Student: How does the starting design sit on its target, coiled-coil domain-containing protein 84 from Crassostrea gigas?

Target sequence: MFTQFQFCQLCRLNHKKKRKHIYSIRHQNVVNNILEKYLRKVTEARSNLKSPQIHNAQFERGAKFWCHFCVEEELKHMELDTCTVKYGGLIEHIASYEHKRKMYNFFYENKVDETKRHPDLFHMPEEELKKFKEKVAIQAKEYDSGNREELEKSAEKIRQTDALRNQVVQSHHFSTLKVCGA

Starting 91-residue minibinder: MTARELFDLGQELLNDGQNASYLEYFAEHGEDEDMSDAELEAALDEVIASNPFLLSLKQKYPQLMNYLLGEYDDDDSSEDSFIEKFQKKIQ

The predicted pose of the binder on its target:
Amino acid sequence: MFTQFQFCQLCRLNHKKKRKHIYSIRHQNVVNNILEKYLRKVTEARSNLKSPQIHNAQFERGAKFWCHFCVEEELKHMELDTCTVKYGGLIEHIASYEHKRKMYNFFYENKVDETKRHPDLFHMPEEELKKFKEKVAIQAKEYDSGNREELEKSAEKIRQTDALRNQVVQSHHFSTLKVCGA
Amino acid sequence: MTARELFDLGQELLNDGQNASYLEYFAEHGEDEDMSDAELEAALDEVIASNPFLLSLKQKYPQLMNYLLGEYDDDDSSEDSFIEKFQKKIQ
Repeated sequence: MFTQFQFCQLCRLNHKKKRKHIYSIRHQNVVNNILEKYLRKVTEARSNLKSPQIHNAQFERGAKFWCHFCVEEELKHMELDTCTVKYGGLIEHIASYEHKRKMYNFFYENKVDETKRHPDLFHMPEEELKKFKEKVAIQAKEYDSGNREELEKSAEKIRQTDALRNQVVQSHHFSTLKVCGA
Repeated sequence: MTARELFDLGQELLNDGQNASYLEYFAEHGEDEDMSDAELEAALDEVIASNPFLLSLKQKYPQLMNYLLGEYDDDDSSEDSFIEKFQKKIQ
């Protein structure tokens, strides 16, 4: 008879306990540590909901996070044409229906204690995402406008400097002609 | 050794040690008996302590050993992503 050991993807341990493994102290500790760390990450992202942080387009571009519920990597930020919205990808992910579904499955499959579940934090309604995106659109537009104003101010300074240089050059020609002239 | 080689060998030695511990336990107590949580943790500690490679891995590369034991860091992700990041650290 072959003894079949099972590998727990979360604990990364072999066992023969079948469903009893879920109730083991080691499994519950691993699950609780995962939830605690993910909750801290989600909570930090949620702190940006009222005041989205807009950064330059190169800010941590391509950075990813691991979703323990969906078992996949997702983009951490929202990458727009001219800027990056910090945590925008994570915020979009936790608002998705699929994330909500996988979250409840994770709680059920791992017998997560009710006090550790925090479904109101790990998930957000689509309406809250909509409000966040509306704020992002406004702030991204303001970011773009600020950049254009700074470029226009710099271009005007360059034109003014070139005009002053040309006046100095013409002043030298005029002074030279005045001395020679006639 | 590459990060993937260290990871794979570490995982293999942990798995082999655990399986051996279970088989020794069954030989002593019968196949219907199961290790308690305390017995499992003690057996795991003994697997690591009695294997020079695993002990060295724990001392020299604690981040790798932590991942192999399911003690994940905040930035830890898929196995492949972890190994890739770890490779950059040891180069």

Tutor: The binder's first helix lies along target strand residues, including F5, F7 and R12 to K16. Its second helix meets target I25 and R26, and its acidic later stretch reaches target K37, R40 and W66. All structures and outcomes here are computed, with no experiment behind them.

Student: The first step swaps binder N to L at position 15, L to F at 44 and L to R at 69. N15 grazes target F7 and N14, L44 grazes target L13 and R26, and L69's backbone hydrogen-bonds to that R26. What happens to affinity?

Tutor: Predicted affinity holds steady, so the start remains the incumbent, our best so far. L15 packs on target F7 and F44 on target L13. R69 keeps the backbone bond but puts positive charge beside target R26, and a few contacts elsewhere vanish. Gains and losses may cancel.

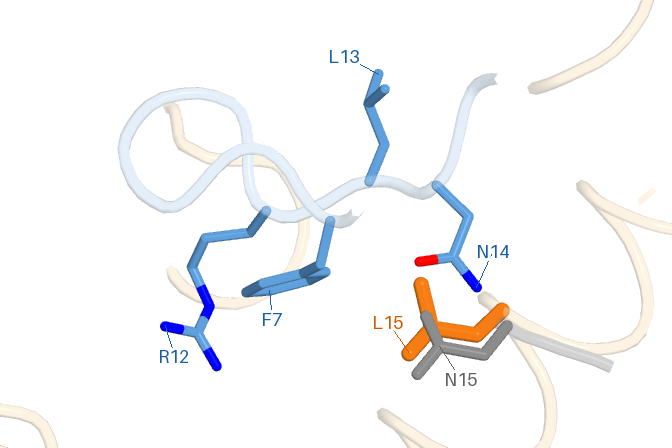
N to L at binder position 15, with the old side chain gray, the new orange, and target F7, R12, L13 and N14 blue. In every panel, a dashed line is a polar contact in that particular model; the text counts only contacts that most of the models share.

Student: Binder N19, in the first helix, packs on target F5 and hydrogen-bonds to target N14. What is your verdict on N to W at position 19?

Tutor: Strongly unfavourable, with no reliable pose predicted. The bulky ring probably cannot fit where the small amide bonds.

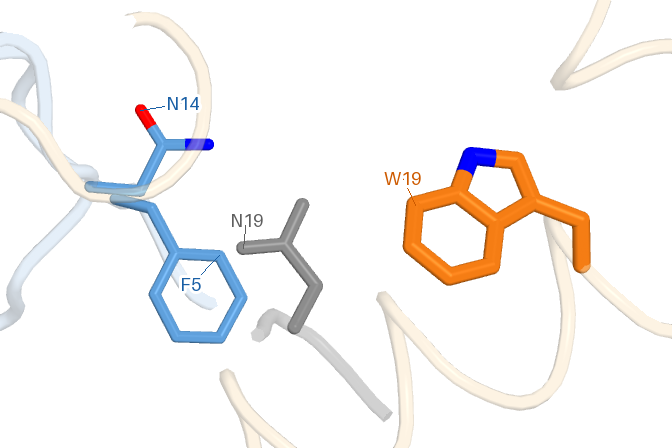
N to W at binder position 19, overlaid on the incumbent's pose beside target F5 and N14.

Student: Next come Q to R at position 18, Y to A at 22 and Y to L at 72. Binder Q18 contacts target L13 and N14, and Y22 rests on target F5 and H15. Loop residue Y72 packs on target L10, R12 and I34 and hydrogen-bonds to target Q9, L10 and K37. What should I expect?

Tutor: Probably much weaker binding, as the model finds no convincing placement. Losing both tyrosines could strip away considerable packing, though no single swap can be blamed.

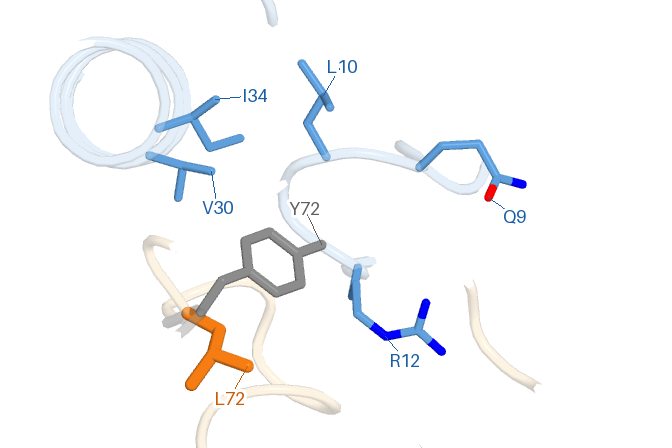
Y to L at binder position 72, overlaid on the incumbent's pose near target Q9, L10, R12, V30 and I34.

Student: Binder loop residue S78 lies against target W66. What does S to D at position 78 do?

Tutor: It sharply lowers predicted affinity, leaving the pose uncertain. A carboxylate may be unwelcome against an aromatic ring and near acidic target E73.

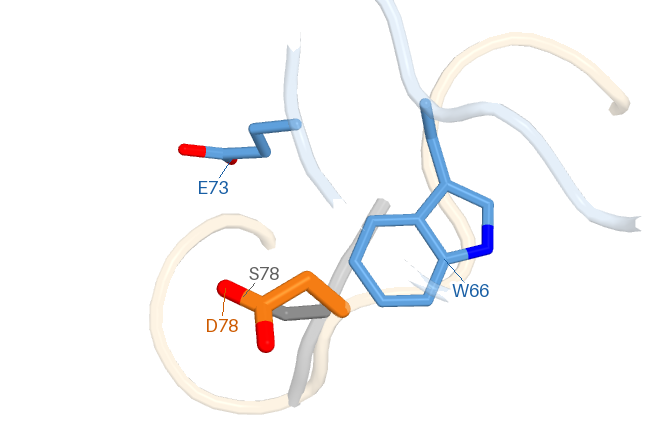
S to D at binder position 78, overlaid on the incumbent's pose beside target W66 and E73.

Student: How do you judge Q to M at position 18, L to Y at 68 and S to F at 77? Binder Q18 hydrogen-bonds to target N14's backbone, L68 skims target C11 and R12, and S77 touches target W66 and bonds to target E73.

Tutor: Unfavourable; predicted binding drops. M18 makes no lasting contact, Y68 still only skims, and F77 packs on target W66 and H68 without the hydrogen bond. Binder D37 also loses its salt bridge to target K17. The lost polar contacts may outweigh the new packing.

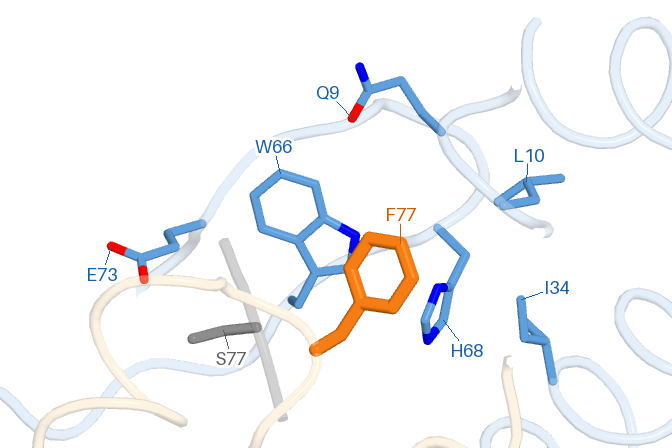
S to F at binder position 77, with target residues including W66, H68 and E73.

Student: Back at binder N19, between target F5 and N14, what is expected of N to V at position 19?

Tutor: Probably greatly diminished binding, with no dependable pose. Valine is small, but its side chain cannot hydrogen-bond to target N14.

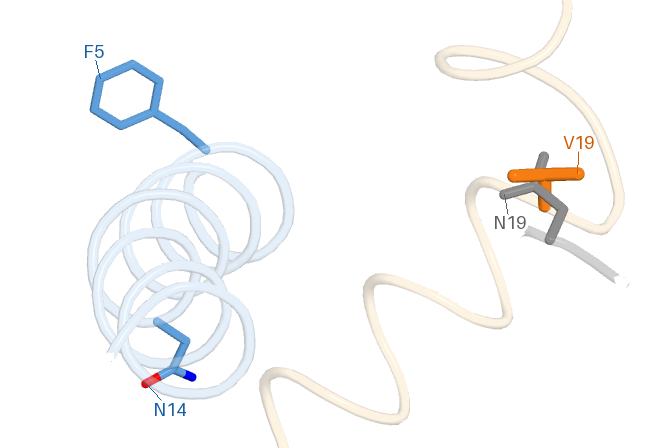
N to V at binder position 19, beside target F5 and N14.

Student: And N to T at position 19, putting a hydroxyl where the amide meets target N14?

Tutor: Predicted affinity falls steeply, again without a trustworthy pose. Taken together, these swaps suggest the site needs asparagine's particular reach and bonding geometry.

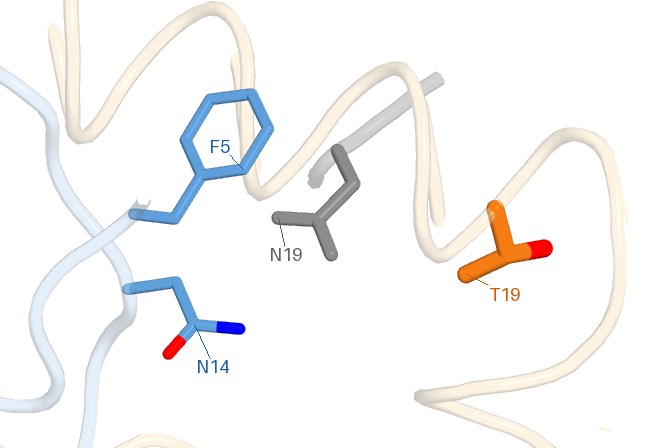
N to T at binder position 19, overlaid on the incumbent's pose beside target F5 and N14.

Student: Binder loop residue S36 just brushes target K17. Your verdict on S to T at position 36?

Tutor: Neutral; predicted binding is flat, and the incumbent stays. T36 has no persistent target contact, so this position likely contributes little.

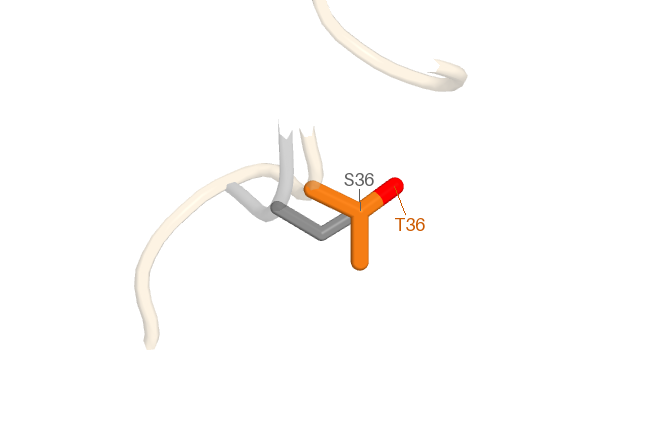
S to T at binder position 36, with no target residue close enough to draw.

Student: The next step has Q to L at position 11, Q to M at 18 and L to Q at 68. Binder Q11 packs on target F7 and hydrogen-bonds to target R12, Q18 meets target L13 and N14, and L68 grazes target C11 and R12. The expected outcome?

Tutor: Probably far poorer binding, with no settled placement. Leucine cannot replace Q11's side-chain hydrogen bond, which is one possible cause among these swaps.

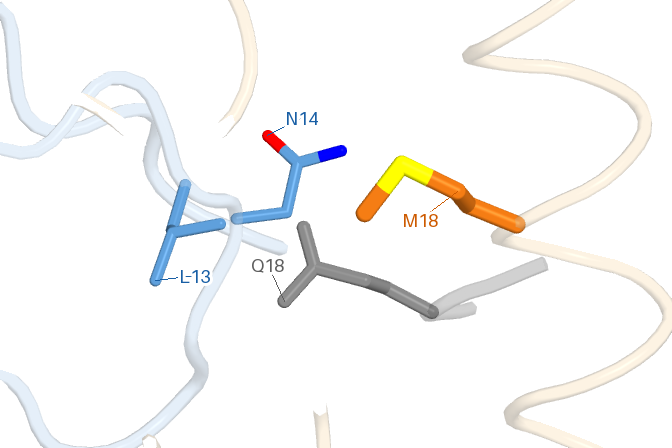
Q to M at binder position 18, overlaid on the incumbent's pose near target L13 and N14.

Student: What about E to D at position 41, G to N at 70 and Y to F at 72? Binder E41 salt-bridges target R26, G70 lightly touches target L10 to R12 and V30, and Y72 bonds to the backbone of target Q9 and L10.

Tutor: They greatly reduce predicted affinity, and no credible pose emerges. A shorter acid, a crowded glycine site or the missing tyrosine hydroxyl could each be responsible.

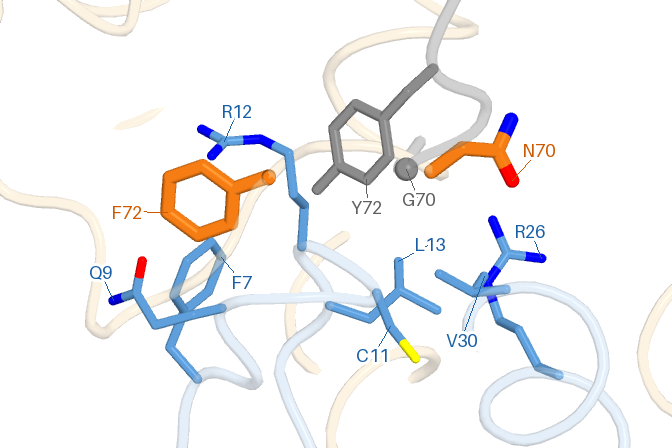
Y to F at binder position 72 and G to N at 70, overlaid on the incumbent's pose near target residues including Q9, R12 and R26.

Student: Now take Q to E at position 18, F to Y at 26 and E to R at 31. Binder Q18 contacts target L13 and N14, F26 packs on target K16, and E31 grazes that lysine. Your verdict?

Tutor: Very unfavourable in the prediction, which gives no firm pose. Arginine may be repelled by this lysine-rich patch, but its effect is not isolated.

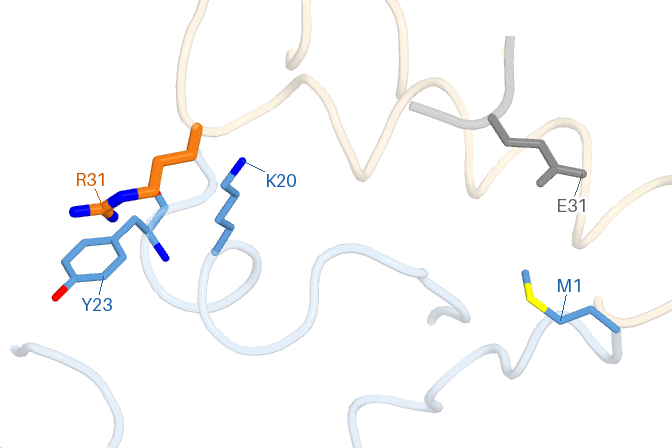
E to R at binder position 31, overlaid on the incumbent's pose near target M1, K20 and Y23.

Student: What do you expect from F to D at position 26, H to N at 29 and S to F at 77? Binder F26 rests on target K16, H29 has no regular partner, and S77 meets target W66 and E73.

Tutor: Probably improved binding, and this becomes the incumbent. D26 salt-bridges target K16, N29 stays out of contact, and F77 only brushes target W66 and E73. Binder L23 now packs on target F5. Charge pairing is a plausible reason, though the three swaps share the credit.

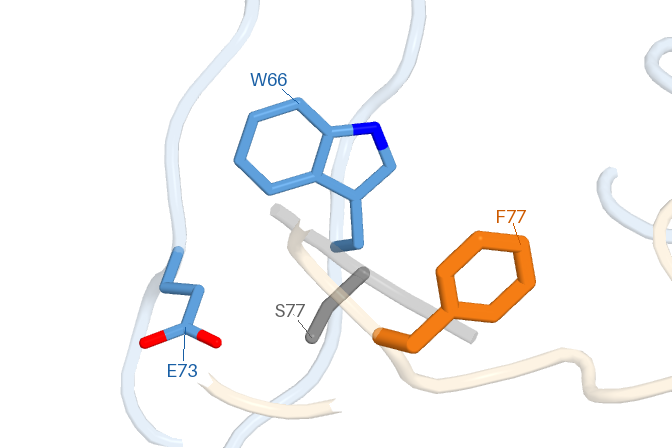
S to F at binder position 77, beside target W66 and E73.

Student: Binder M65, in the fourth helix, has no steady hold on the target. What does M to F at position 65 do?

Tutor: It raises predicted affinity and is carried forward. F65 has no steady target contact either, but binder F7 now packs on target R12. The effect may be indirect, through the binder's own packing.

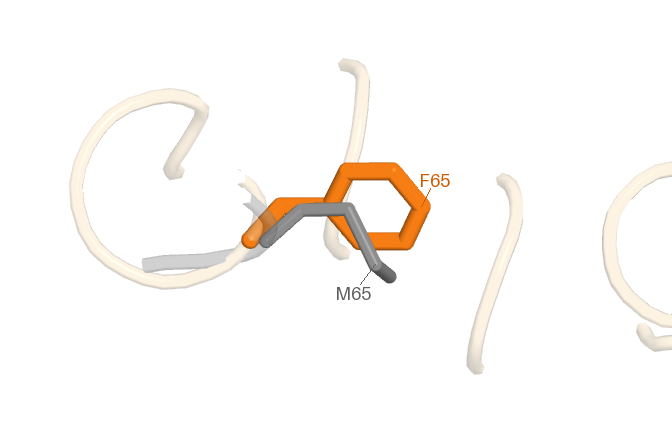
M to F at binder position 65, with no target residue close enough to draw.

Student: How about Q to M at position 18 alone? Binder Q18 still packs on target L13 and bonds to target N14's backbone.

Tutor: Favourable; predicted binding rises, giving a new incumbent. M18 only grazes target L13, while binder Y22 gains packing on target N14, perhaps using the freed space. This swap appeared in two losing steps, so its companions or the earlier background probably mattered there.

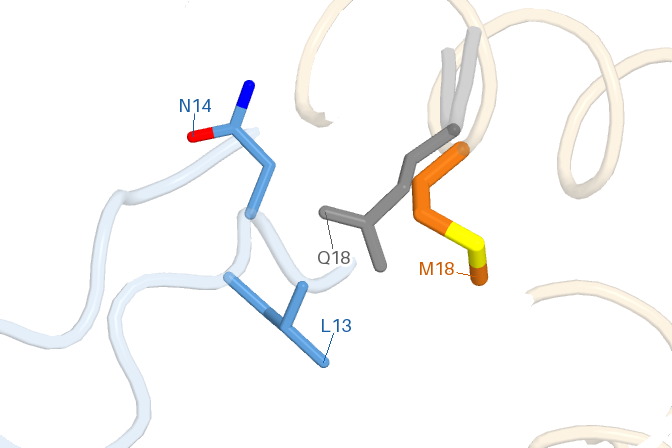
Q to M at binder position 18, beside target L13 and N14.

Student: Binder D37, in the second helix, packs on target I25 and hydrogen-bonds to its backbone. What is expected of D to L at position 37?

Tutor: Probably much weaker binding. L37 keeps the packing but loses the hydrogen bond, suggesting that this site needs an acceptor for the backbone NH.

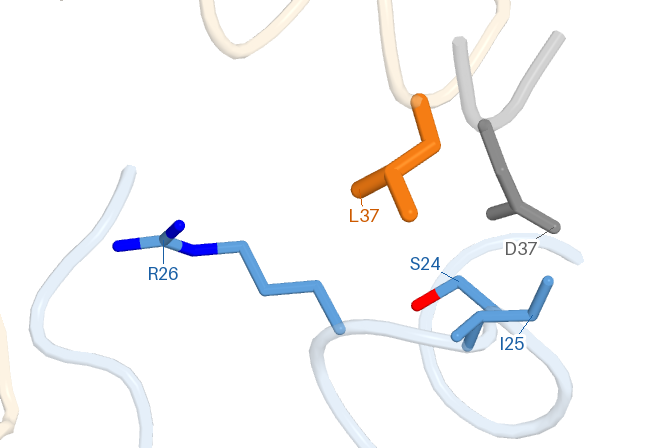
D to L at binder position 37, with target S24, I25 and R26.

Student: Binder L23 packs on target F5. What does L to A at position 23 do?

Tutor: Nothing meaningful to predicted affinity, so the incumbent stays. A23 loses that contact, while binder D34 gains a salt bridge to target K17. The packing may be dispensable, or its loss offset.

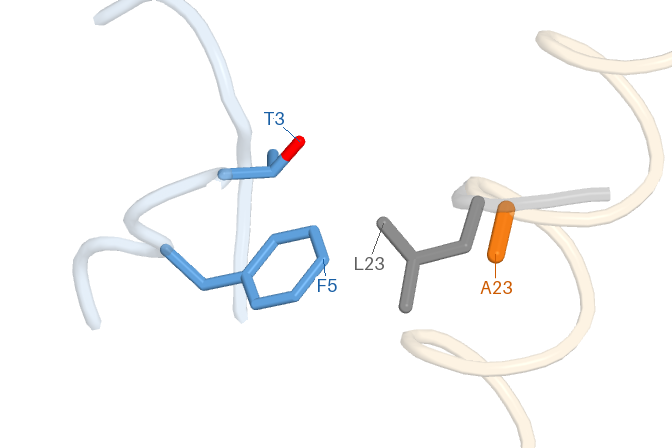
L to A at binder position 23, near target T3 and F5.

Student: Which design is best overall?

Tutor: The one carrying D26, N29, F77, F65 and M18. Its interface is modelled confidently, and it is predicted to bind far better than the start.

Final sequence: MTARELFDLGQELLNDGMNASYLEYDAENGEDEDMSDAELEAALDEVIASNPFLLSLKQKYPQLFNYLLGEYDDDDFSEDSFIEKFQKKIQ

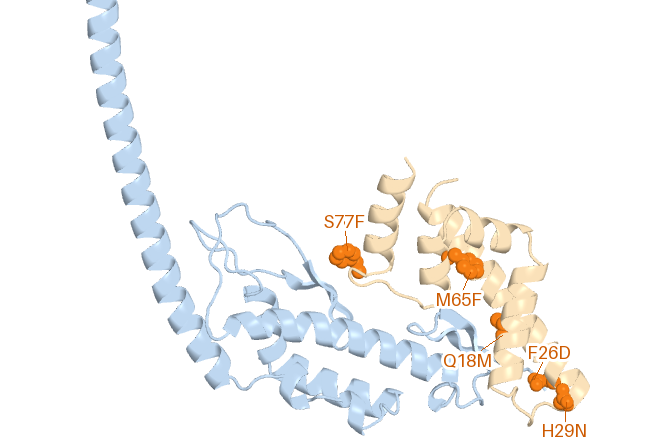
The final complex, with the target pale blue, the binder pale orange and the changed side chains as orange spheres.

Student: So what does this target want?

Tutor: The predictions favour precise polar contacts supported by packing. The clearest cases are binder N19 bonding to target N14, D37 bonding to target I25's backbone, and small, uncharged S78 against target W66. In the improved background, they also favour methionine at binder position 18 and phenylalanine at 65.

Binder Q11, Y22 and Y72 look worth keeping, though they change only in groups. So do the acids facing the target's basic residues: binder D26 with K16, E41 with R26, D74 with R40 and E79 with R12. Binder positions 23 and 36 appear more tolerant. Avoid replacing the asparagine at 19, trading the acceptor at 37 for a hydrophobic side chain, or putting an acid at 78.